Side-chain replacements in a nanobody against a Phytophthora protein

The target is the No apical meristem-associated C-terminal domain-containing protein of Phytophthora.

Target sequence: MEGQRVDTIRSLKFDGKNFLAYKEGLKAALRARKCWKILIGRETKPEKDGTRATKQKRKEYRNKVLLLNDILTNTLDDGTRVRLAHLKNPQAKWAALVDDFEKKSFASGGDPAGINTNA

Starting nanobody, numbered sequentially rather than by an antibody scheme: EVQLVESGGGVVQPGRSLRLSCAASGFTLSTYHMHWVRQAPGKGLEWIGNIYVDGDSNYNPSLKSLVTISRDDSTNTLYLQMNSLRAEDTAIYYCARPRRMGENSAGNVNGFAYWGKGTLVTVSS

Co-folded model of the target and the binder:
Amino acid sequence: MEGQRVDTIRSLKFDGKNFLAYKEGLKAALRARKCWKILIGRETKPEKDGTRATKQKRKEYRNKVLLLNDILTNTLDDGTRVRLAHLKNPQAKWAALVDDFEKKSFASGGDPAGINTNA
Amino acid sequence: EVQLVESGGGVVQPGRSLRLSCAASGFTLSTYHMHWVRQAPGKGLEWIGNIYVDGDSNYNPSLKSLVTISRDDSTNTLYLQMNSLRAEDTAIYYCARPRRMGENSAGNVNGFAYWGKGTLVTVSS
């Protein structure tokens, strides 16, 4: 067991063809960092309630979003990274990747990938 | 085109169980957090629950013991299982999808962009 999880992230690379393997590696690495539920949109930013505890949780959430952006930037190939650069948050980037690489026949005419700018 | 089509409603006796279906087209169901909502006669919309993309569910506390949400990814279909039906469960039942992947409005029905036409469940003796 490595004492740090840097090695699994550093070896994780999307090459435009290996999405299933990339997804499984990313999922494992992000679950270890408690970031996976944020990436898939299950965990959201805590709403303000004026308490110090909530302010701390909101700060922790923001730091995890920064980490997610950094991980995606360093694991995606240059072409994919450039194509997704207009999307500002990692959840939008992830939605775009899922839409591009996990599309099934049910999705004909579906949502544009990763358009979070409408939020 | 995104479409959601509910089915399985009808007239049932109190105490019986019923499973509703929601056939999705135009998108892959398992990539969105999906929701069930109902509207009883003369009442507002009541959120029933959701299923997250990871397969876990969250339910309205008042309904938690009576309902189960599931999905079948191979048929792109969402289900609502309802047990021990009561007259107050008479309602139009809708499935709903948020606008974007990963969007989580919890139980806030104002956050859903796509709705089915609904299926009527009448619980009557």
């Amino acid at each position: 067991m490595e004492g740090q999880r840097v090695d699994t992230i550093r070896s994780l690379k999307f090459d435009g063809k290996n999405f299933l393997a990339y997804k499984e590696g990313l999922k494992a690495a992000l679950r270890a960092r408690k970031c996976w539920k944020i990436l898939i949109g299950r965990e959201t930013k805590p709403e303000k309630d004026g308490t110090r505890a909530t302010k701390q949780k909101r700060k922790e959430y923001r730091n995890k979003v920064l980490l997610l952006n950094d991980i995606l930037t360093n694991t995606l190939d240059d072409g994919t990274r450039v194509r997704l650069a207009h999307l500002k948050n990692p959840q939008a980037k992830w939605a775009a990747l899922v839409d591009d690489f996990e599309k099934k026949s049910f999705a004909s005419g579906g949502d544009p990938a990763g358009i979070n700018t409408n939020a | 085109e995104v479409q959601l089509v509910e089915s399985g409603g009808g007239v049932v006796q109190p105490g019986r169980s019923l499973r509703l279906s929601c056939a999705a087209s135009g998108f892959t169901l398992s990539t969105y957090h999906m929701h069930w909502v109902r509207q009883a006669p003369g009442k507002g919309l009541e959120w029933i629950g959701n299923i997250y993309v990871d397969g876990d569910s969250n339910y309205n506390p008042s309904l938690k013991s009576l309902v189960t949400i599931s999905r079948d990814d191979s048929t792109n279909t969402l289900y609502l299982q309802m047990n021990s039906l009561r007259a107050e469960d008479t309602a139009i039942y809708y499935c709903a999808r948020p606008r974007r992947m990963g969007e989580n409005s919890a139980g806030n029905v104002n956050g859903f962009a796509y709705w089915g036409k609904g299926t009527l469940v009448t619980v009557s003796s």

All structures and effects on binding are computed predictions, not measurements.

1. The replacement T28->F in CDR1 greatly reduces predicted binding relative to the starting design. The threonine only grazes target K104, and the phenylalanine variant cannot be placed reliably on the target. So marginal an original contact does not explain the loss. The starting design remains the current lead.

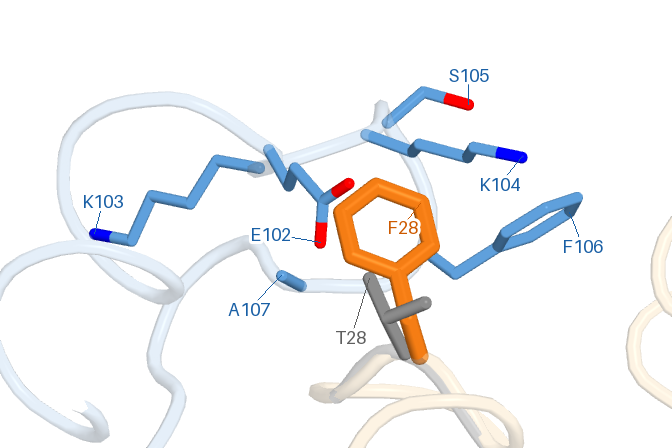
T28->F overlaid on the earlier pose near target K104 and F106, with the old side chain in gray, the new one in orange and target residues in blue. The close-ups each come from a single predicted structure, whose polar contacts are dashed; a bond that most other predictions lack is treated as absent in the text.

2. Combining T28->F with Y52->W in CDR2 improves predicted binding. Binder F28 rests against target F106, and W52 lies against target R42, as the tyrosine did. The nanobody shifts, giving up the backbone hydrogen bond from its G26 to target F106 and the packing of its H33 and D54 against target G41 and R42, respectively. Only W52 distinguishes this variant from the first, so tryptophan helps in this background, perhaps by offering the arginine a broader aromatic face. Both replacements are carried forward.

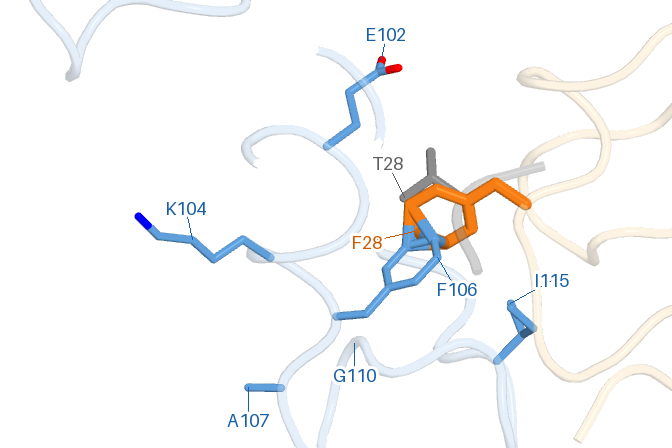
T28->F with target E102, K104, F106 and I115.

3. Together, F28->N in CDR1 and V53->W in CDR2 are predicted to destabilize the complex severely. In the current lead, F28 meets target F106 and V53 meets target I40, whereas the variant has no dependable binding pose. Tryptophan may be too bulky beside I40, but its effect cannot be separated from the loss of the ring at position 28.

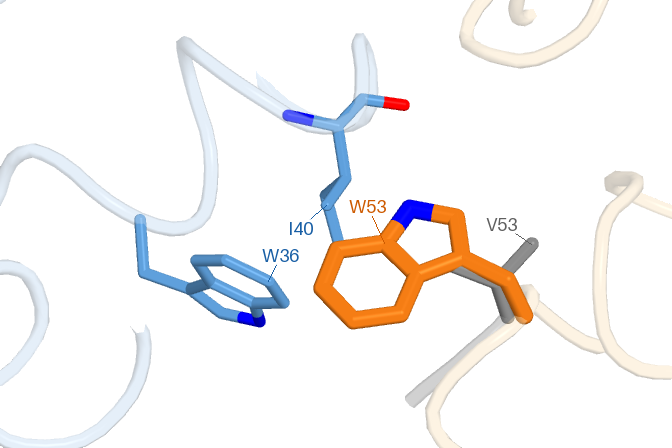
V53->W overlaid on the earlier pose, with target W36 and I40.

4. With H33->I in CDR1 and V53->L in CDR2, predicted affinity decreases sharply. Binder H33 hydrogen-bonds to the backbone of target I40, the residue against which V53 sits. Isoleucine cannot supply that side-chain bond, and leucine alters the shape of the nonpolar contact. Either could be responsible, since the variant's placement is too uncertain to interpret.

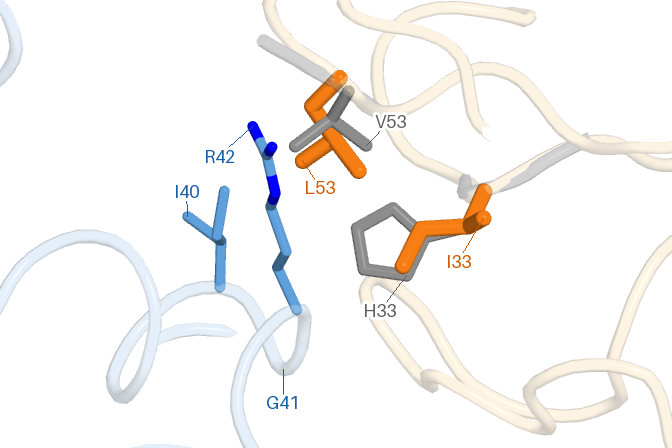
H33->I and V53->L superimposed on the earlier pose, with target I40, G41 and R42.

5. The CDR3 replacement G102->F is predicted to stabilize the complex. Glycine hardly reaches target I40 and G41, while phenylalanine lies against I40, W94 and A95, all in target helices. Covering this hydrophobic patch probably accounts for the gain, even though the pose adjusts and binder T31 draws away from target V98. This variant becomes the current lead.

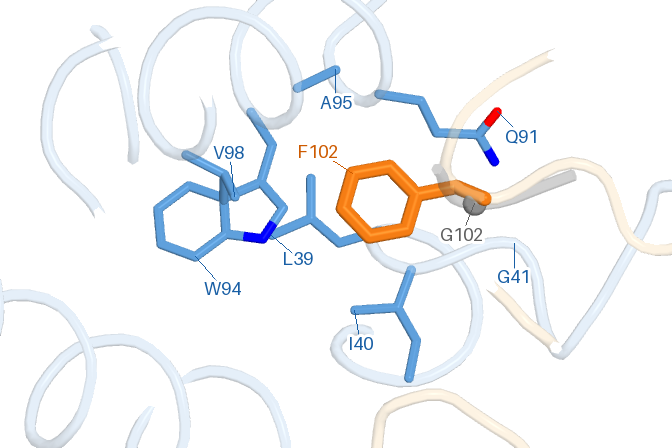
G102->F among target I40, G41, W94 and A95.

6. Predicted binding is essentially unchanged by G26->V in CDR1. The glycine brushes target I115, and after a shift in pose the valine brushes target F106. Neither makes a substantial contact, which suggests that the position is now peripheral. The current lead keeps its glycine.

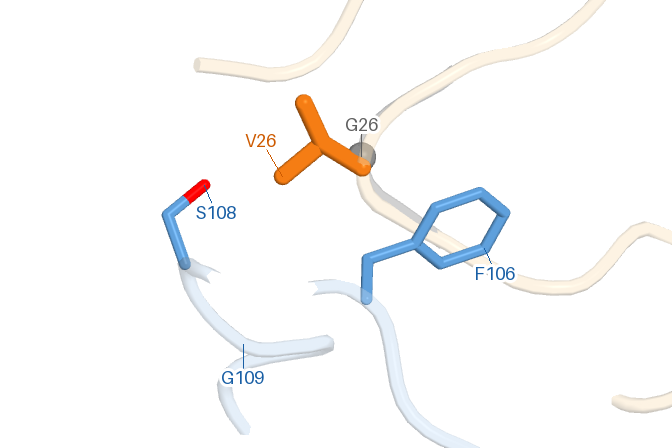
G26->V near target F106, S108 and G109, with the old binder overlaid on the new pose.

7. H33->D in CDR1 brings a large decrease in predicted affinity. The histidine's hydrogen bond to the backbone of target I40 disappears, the nanobody moves, and aspartate finds no lasting partner. Aspartate is shorter and, when charged, cannot donate a side-chain hydrogen bond. Isoleucine in variant 4 also lacks a donor, so both results fit a need for this bond.

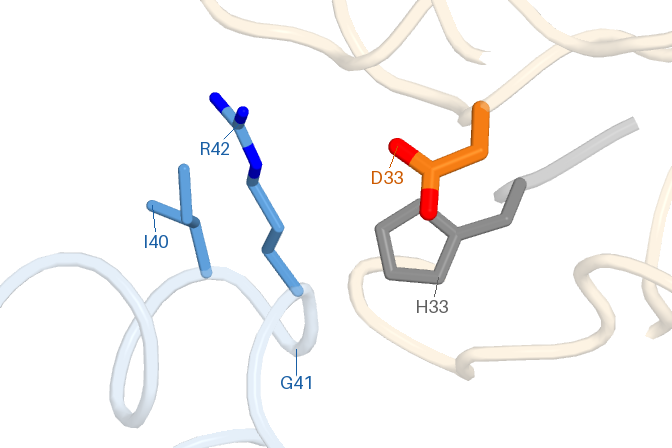
H33->D beside target I40, G41 and R42.

8. When the CDR2 reversion W52->Y accompanies F102->L in CDR3, predicted binding is reduced. The pose changes, but tyrosine still meets target R42, and leucine retains target I40, W94 and A95 while adding Q91. The contact partners alone therefore do not explain the decline. The larger aromatic side chains may cover these surfaces better, although neither replacement is isolated here.

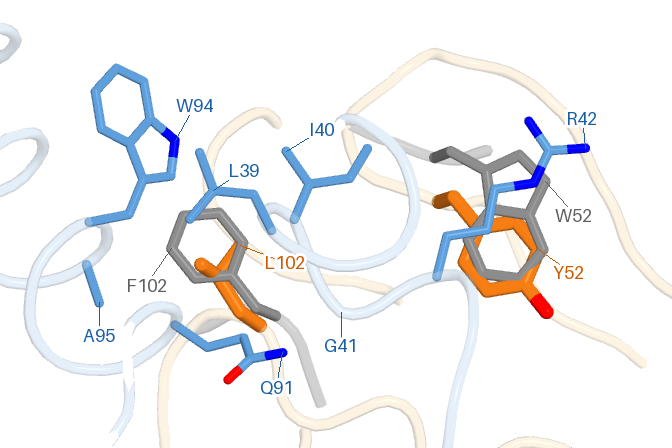
W52->Y and F102->L with target I40, R42, Q91, W94 and A95.

9. The CDR3 pair F102->V and N104->W is predicted to destabilize the complex greatly. Valine meets target Q91 in place of the hydrophobic patch. Binder N104 hydrogen-bonds to the backbone of target G41 and R42 and rests against T44, whereas tryptophan holds no persistent contact. In the altered pose, binder D54 leaves target I40, while binder F28 gains packing against target F101 and E102 and a backbone hydrogen bond with the latter. These additions apparently cannot offset the losses.

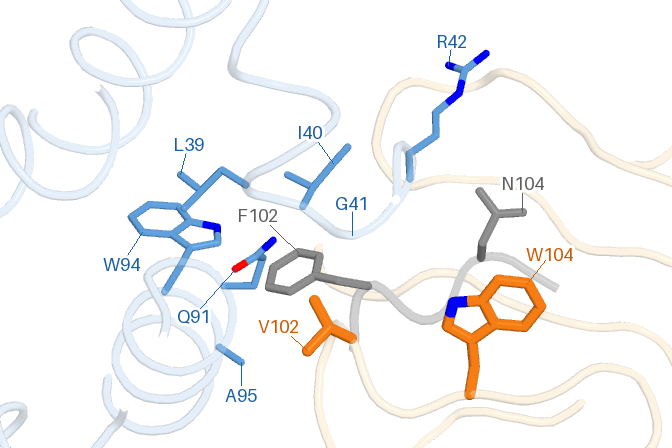
F102->V and N104->W with target I40, G41, R42, Q91 and W94.

10. The variant carrying F28->R in CDR1 leaves predicted affinity about the same. In the current lead, F28 now lies against target I115, while the arginine, in a shifted pose, only skims target V98, E102, K103 and K104. Tolerance of such different chemistry suggests that the ring's packing is dispensable. The current lead nevertheless retains F28.

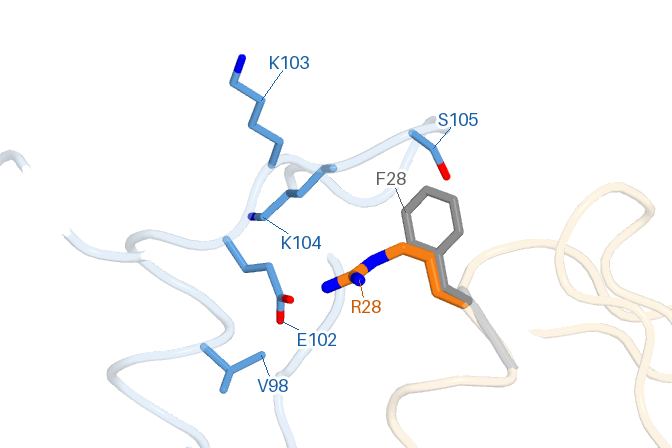
F28->R near target V98, E102, K103 and K104, with the old binder superimposed on the new pose.

11. Predicted binding is strongly reduced by F28->H in CDR1 together with N104->D in CDR3. Histidine trades the packing against target I115 for a glancing contact with S105. Aspartate stays loosely near target G41, R42 and T44 without the backbone hydrogen bonds, and binder M101 loses target V98 as the pose moves. Aspartate resembles asparagine in size but lacks its amide donor, which is a plausible, though unisolated, cause.

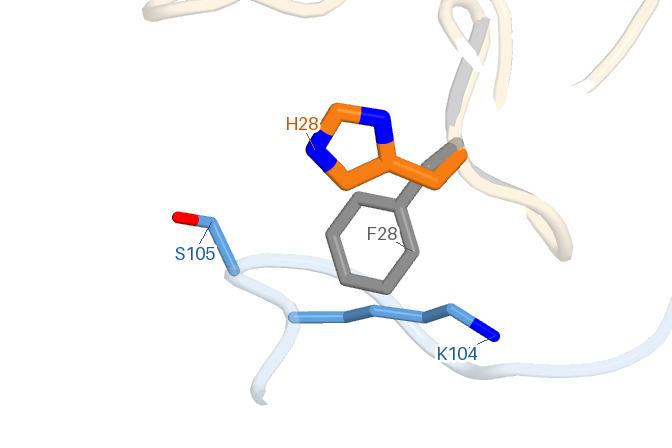
F28->H near target K104 and S105, with the old binder overlaid on the new pose.

12. Pairing F28->L with N104->P, at the same positions, decreases predicted affinity steeply. The nanobody repositions, and leucine lies against target K104 instead of I115. Proline preserves the contact with target T44 but cannot donate hydrogen bonds to G41 and R42. Packing against T44 thus seems insufficient, although the leucine or proline's constraint on the loop could also contribute.

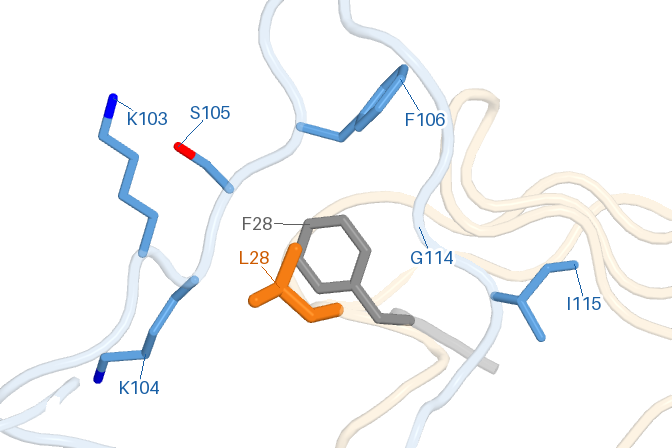
F28->L with target K103, K104, F106 and I115.

13. A variant combining the reversion F28->T with N104->L shows a large reduction in predicted binding. Threonine makes only faint contact with target K104, S105 and F106, and leucine scarcely reaches target G41. The shifted pose restores backbone hydrogen bonds from binder G26 and F27 to target F106. These do not rescue the variant, possibly because the asparagine's lost bonds matter more.

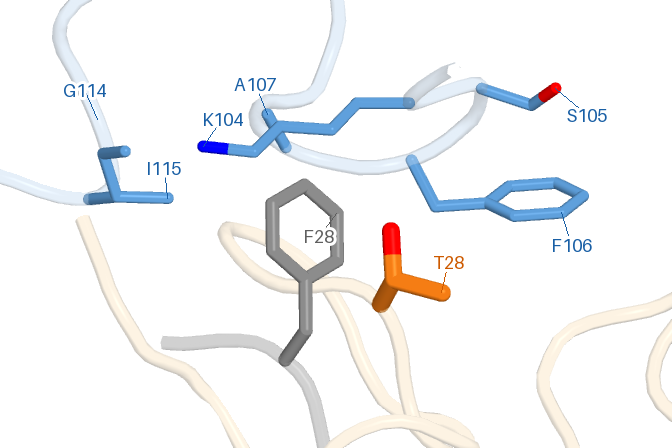
F28->T with target K104, S105, F106 and I115.

14. The adjacent CDR3 replacements M101->L and F102->Y are predicted to destabilize the complex substantially. Leucine keeps the methionine's contacts with target A95 and V98 but not D99. Tyrosine stays on target I40, W94 and A95 and adds a hydrogen bond to W94 as the pose shifts. Leucine's shorter reach or the cost of burying a hydroxyl might outweigh that bond, but the variant does not distinguish them.

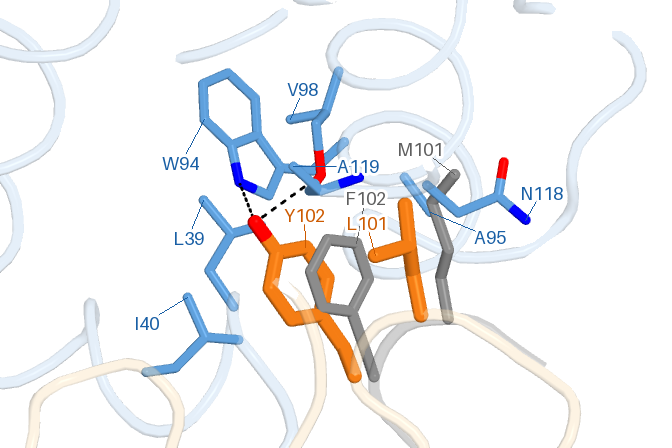
M101->L and F102->Y with target I40, W94, A95 and V98.

15. On its own, N104->I in CDR3 greatly decreases predicted affinity. Isoleucine sits against target G41 and T44, but the hydrogen bonds to the backbone of G41 and R42 are gone. This single replacement isolates position 104 and supports the inference that the target loop needs the asparagine's amide. The variants containing tryptophan, aspartate, proline or leucine there fit the same reading.

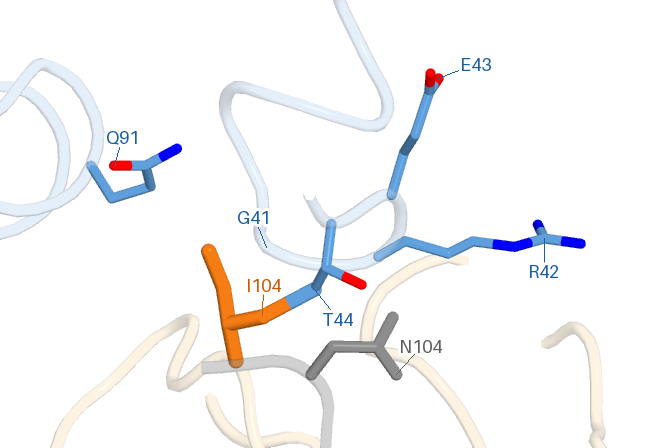
N104->I beside target G41, R42, E43 and T44.

16. With T31->H in CDR1, predicted affinity increases. The threonine of the current lead is only in marginal contact with target V98, whereas histidine packs against it and hydrogen-bonds to target E102. The larger, polar ring appears to suit a helix face on which a nonpolar residue lies one turn from an acidic one. H31 joins the current lead.

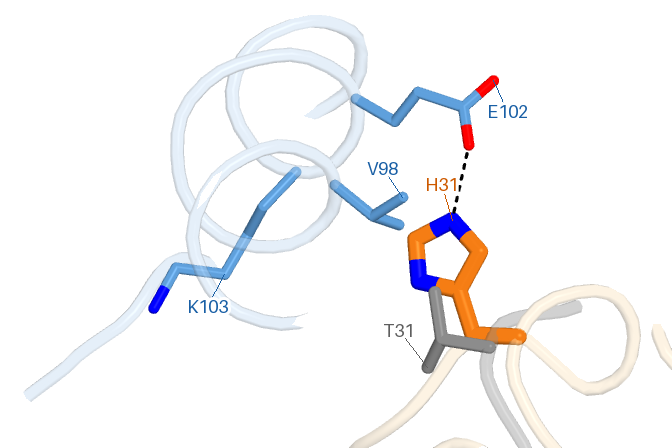
T31->H with target V98, E102 and K103.

17. W52->R in CDR2 reduces predicted binding drastically. The tryptophan lies against target R42, and with arginine in its place no reliable arrangement of the complex emerges. A likely reason is that the replacement removes an aromatic surface while bringing a positive charge close to the target's own arginine.

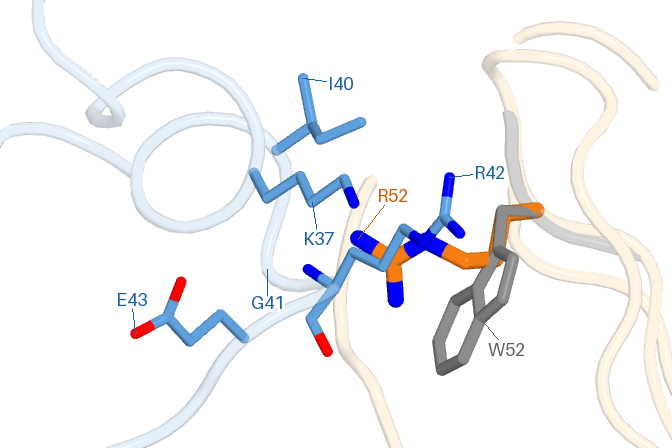
W52->R overlaid on the earlier pose, with target K37, I40, R42 and E43.

18. At the same position, W52->K is predicted to destabilize the complex severely. The aromatic partner of target R42 is again removed, and the variant's binding mode cannot be assigned with confidence. Lysine shares arginine's charge, so repulsion and loss of the ring remain plausible causes. The current lead keeps W52.

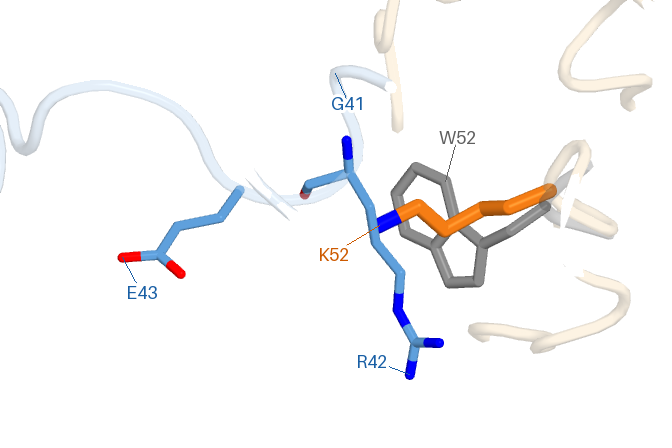
W52->K superimposed on the earlier pose, with target G41, R42 and E43.

The best design overall is variant 16, which carries T28->F, T31->H, Y52->W and G102->F. Its predicted binding is greatly improved over the starting nanobody, and its interface is modelled with confidence.

Final sequence: EVQLVESGGGVVQPGRSLRLSCAASGFFLSHYHMHWVRQAPGKGLEWIGNIWVDGDSNYNPSLKSLVTISRDDSTNTLYLQMNSLRAEDTAIYYCARPRRMFENSAGNVNGFAYWGKGTLVTVSS

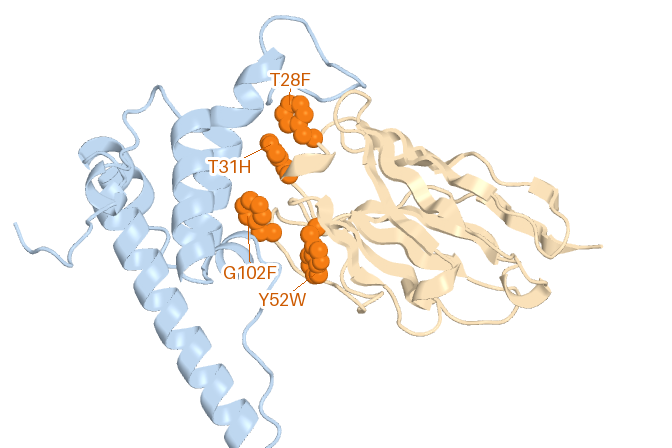
The whole final complex, with the target in pale blue, the binder in pale orange and the side chains that differ from the start as orange spheres.

The predictions favor a binder that engages both the target's G41 to T44 loop and the neighboring helices. Along the loop and the preceding I40, they favor side chains that hydrogen-bond to the target backbone: asparagine at binder position 104 and histidine at 33. Target R42 is best met by tryptophan at binder position 52, alongside salt bridges from binder D54 and D56, although those aspartates are never varied.

On the helices, the predictions favor phenylalanine at binder position 102, over target I40, W94 and A95, and histidine at 31, against target V98 and E102. Binder V53 and M101 complete the nonpolar surface, but the case for keeping them rests on paired replacements. Position 28 seems less specific, since its phenylalanine changes partners with the pose, ending on target F106, and arginine serves about as well.

The predictions disfavor a positive charge at binder position 52, aspartate at 33, and side chains at 104 that give up the backbone hydrogen bonds, even when they still pack against the loop. They also caution, on the evidence of paired replacements only, against enlarging V53, shortening M101, or exchanging F102 for a smaller or hydroxylated side chain.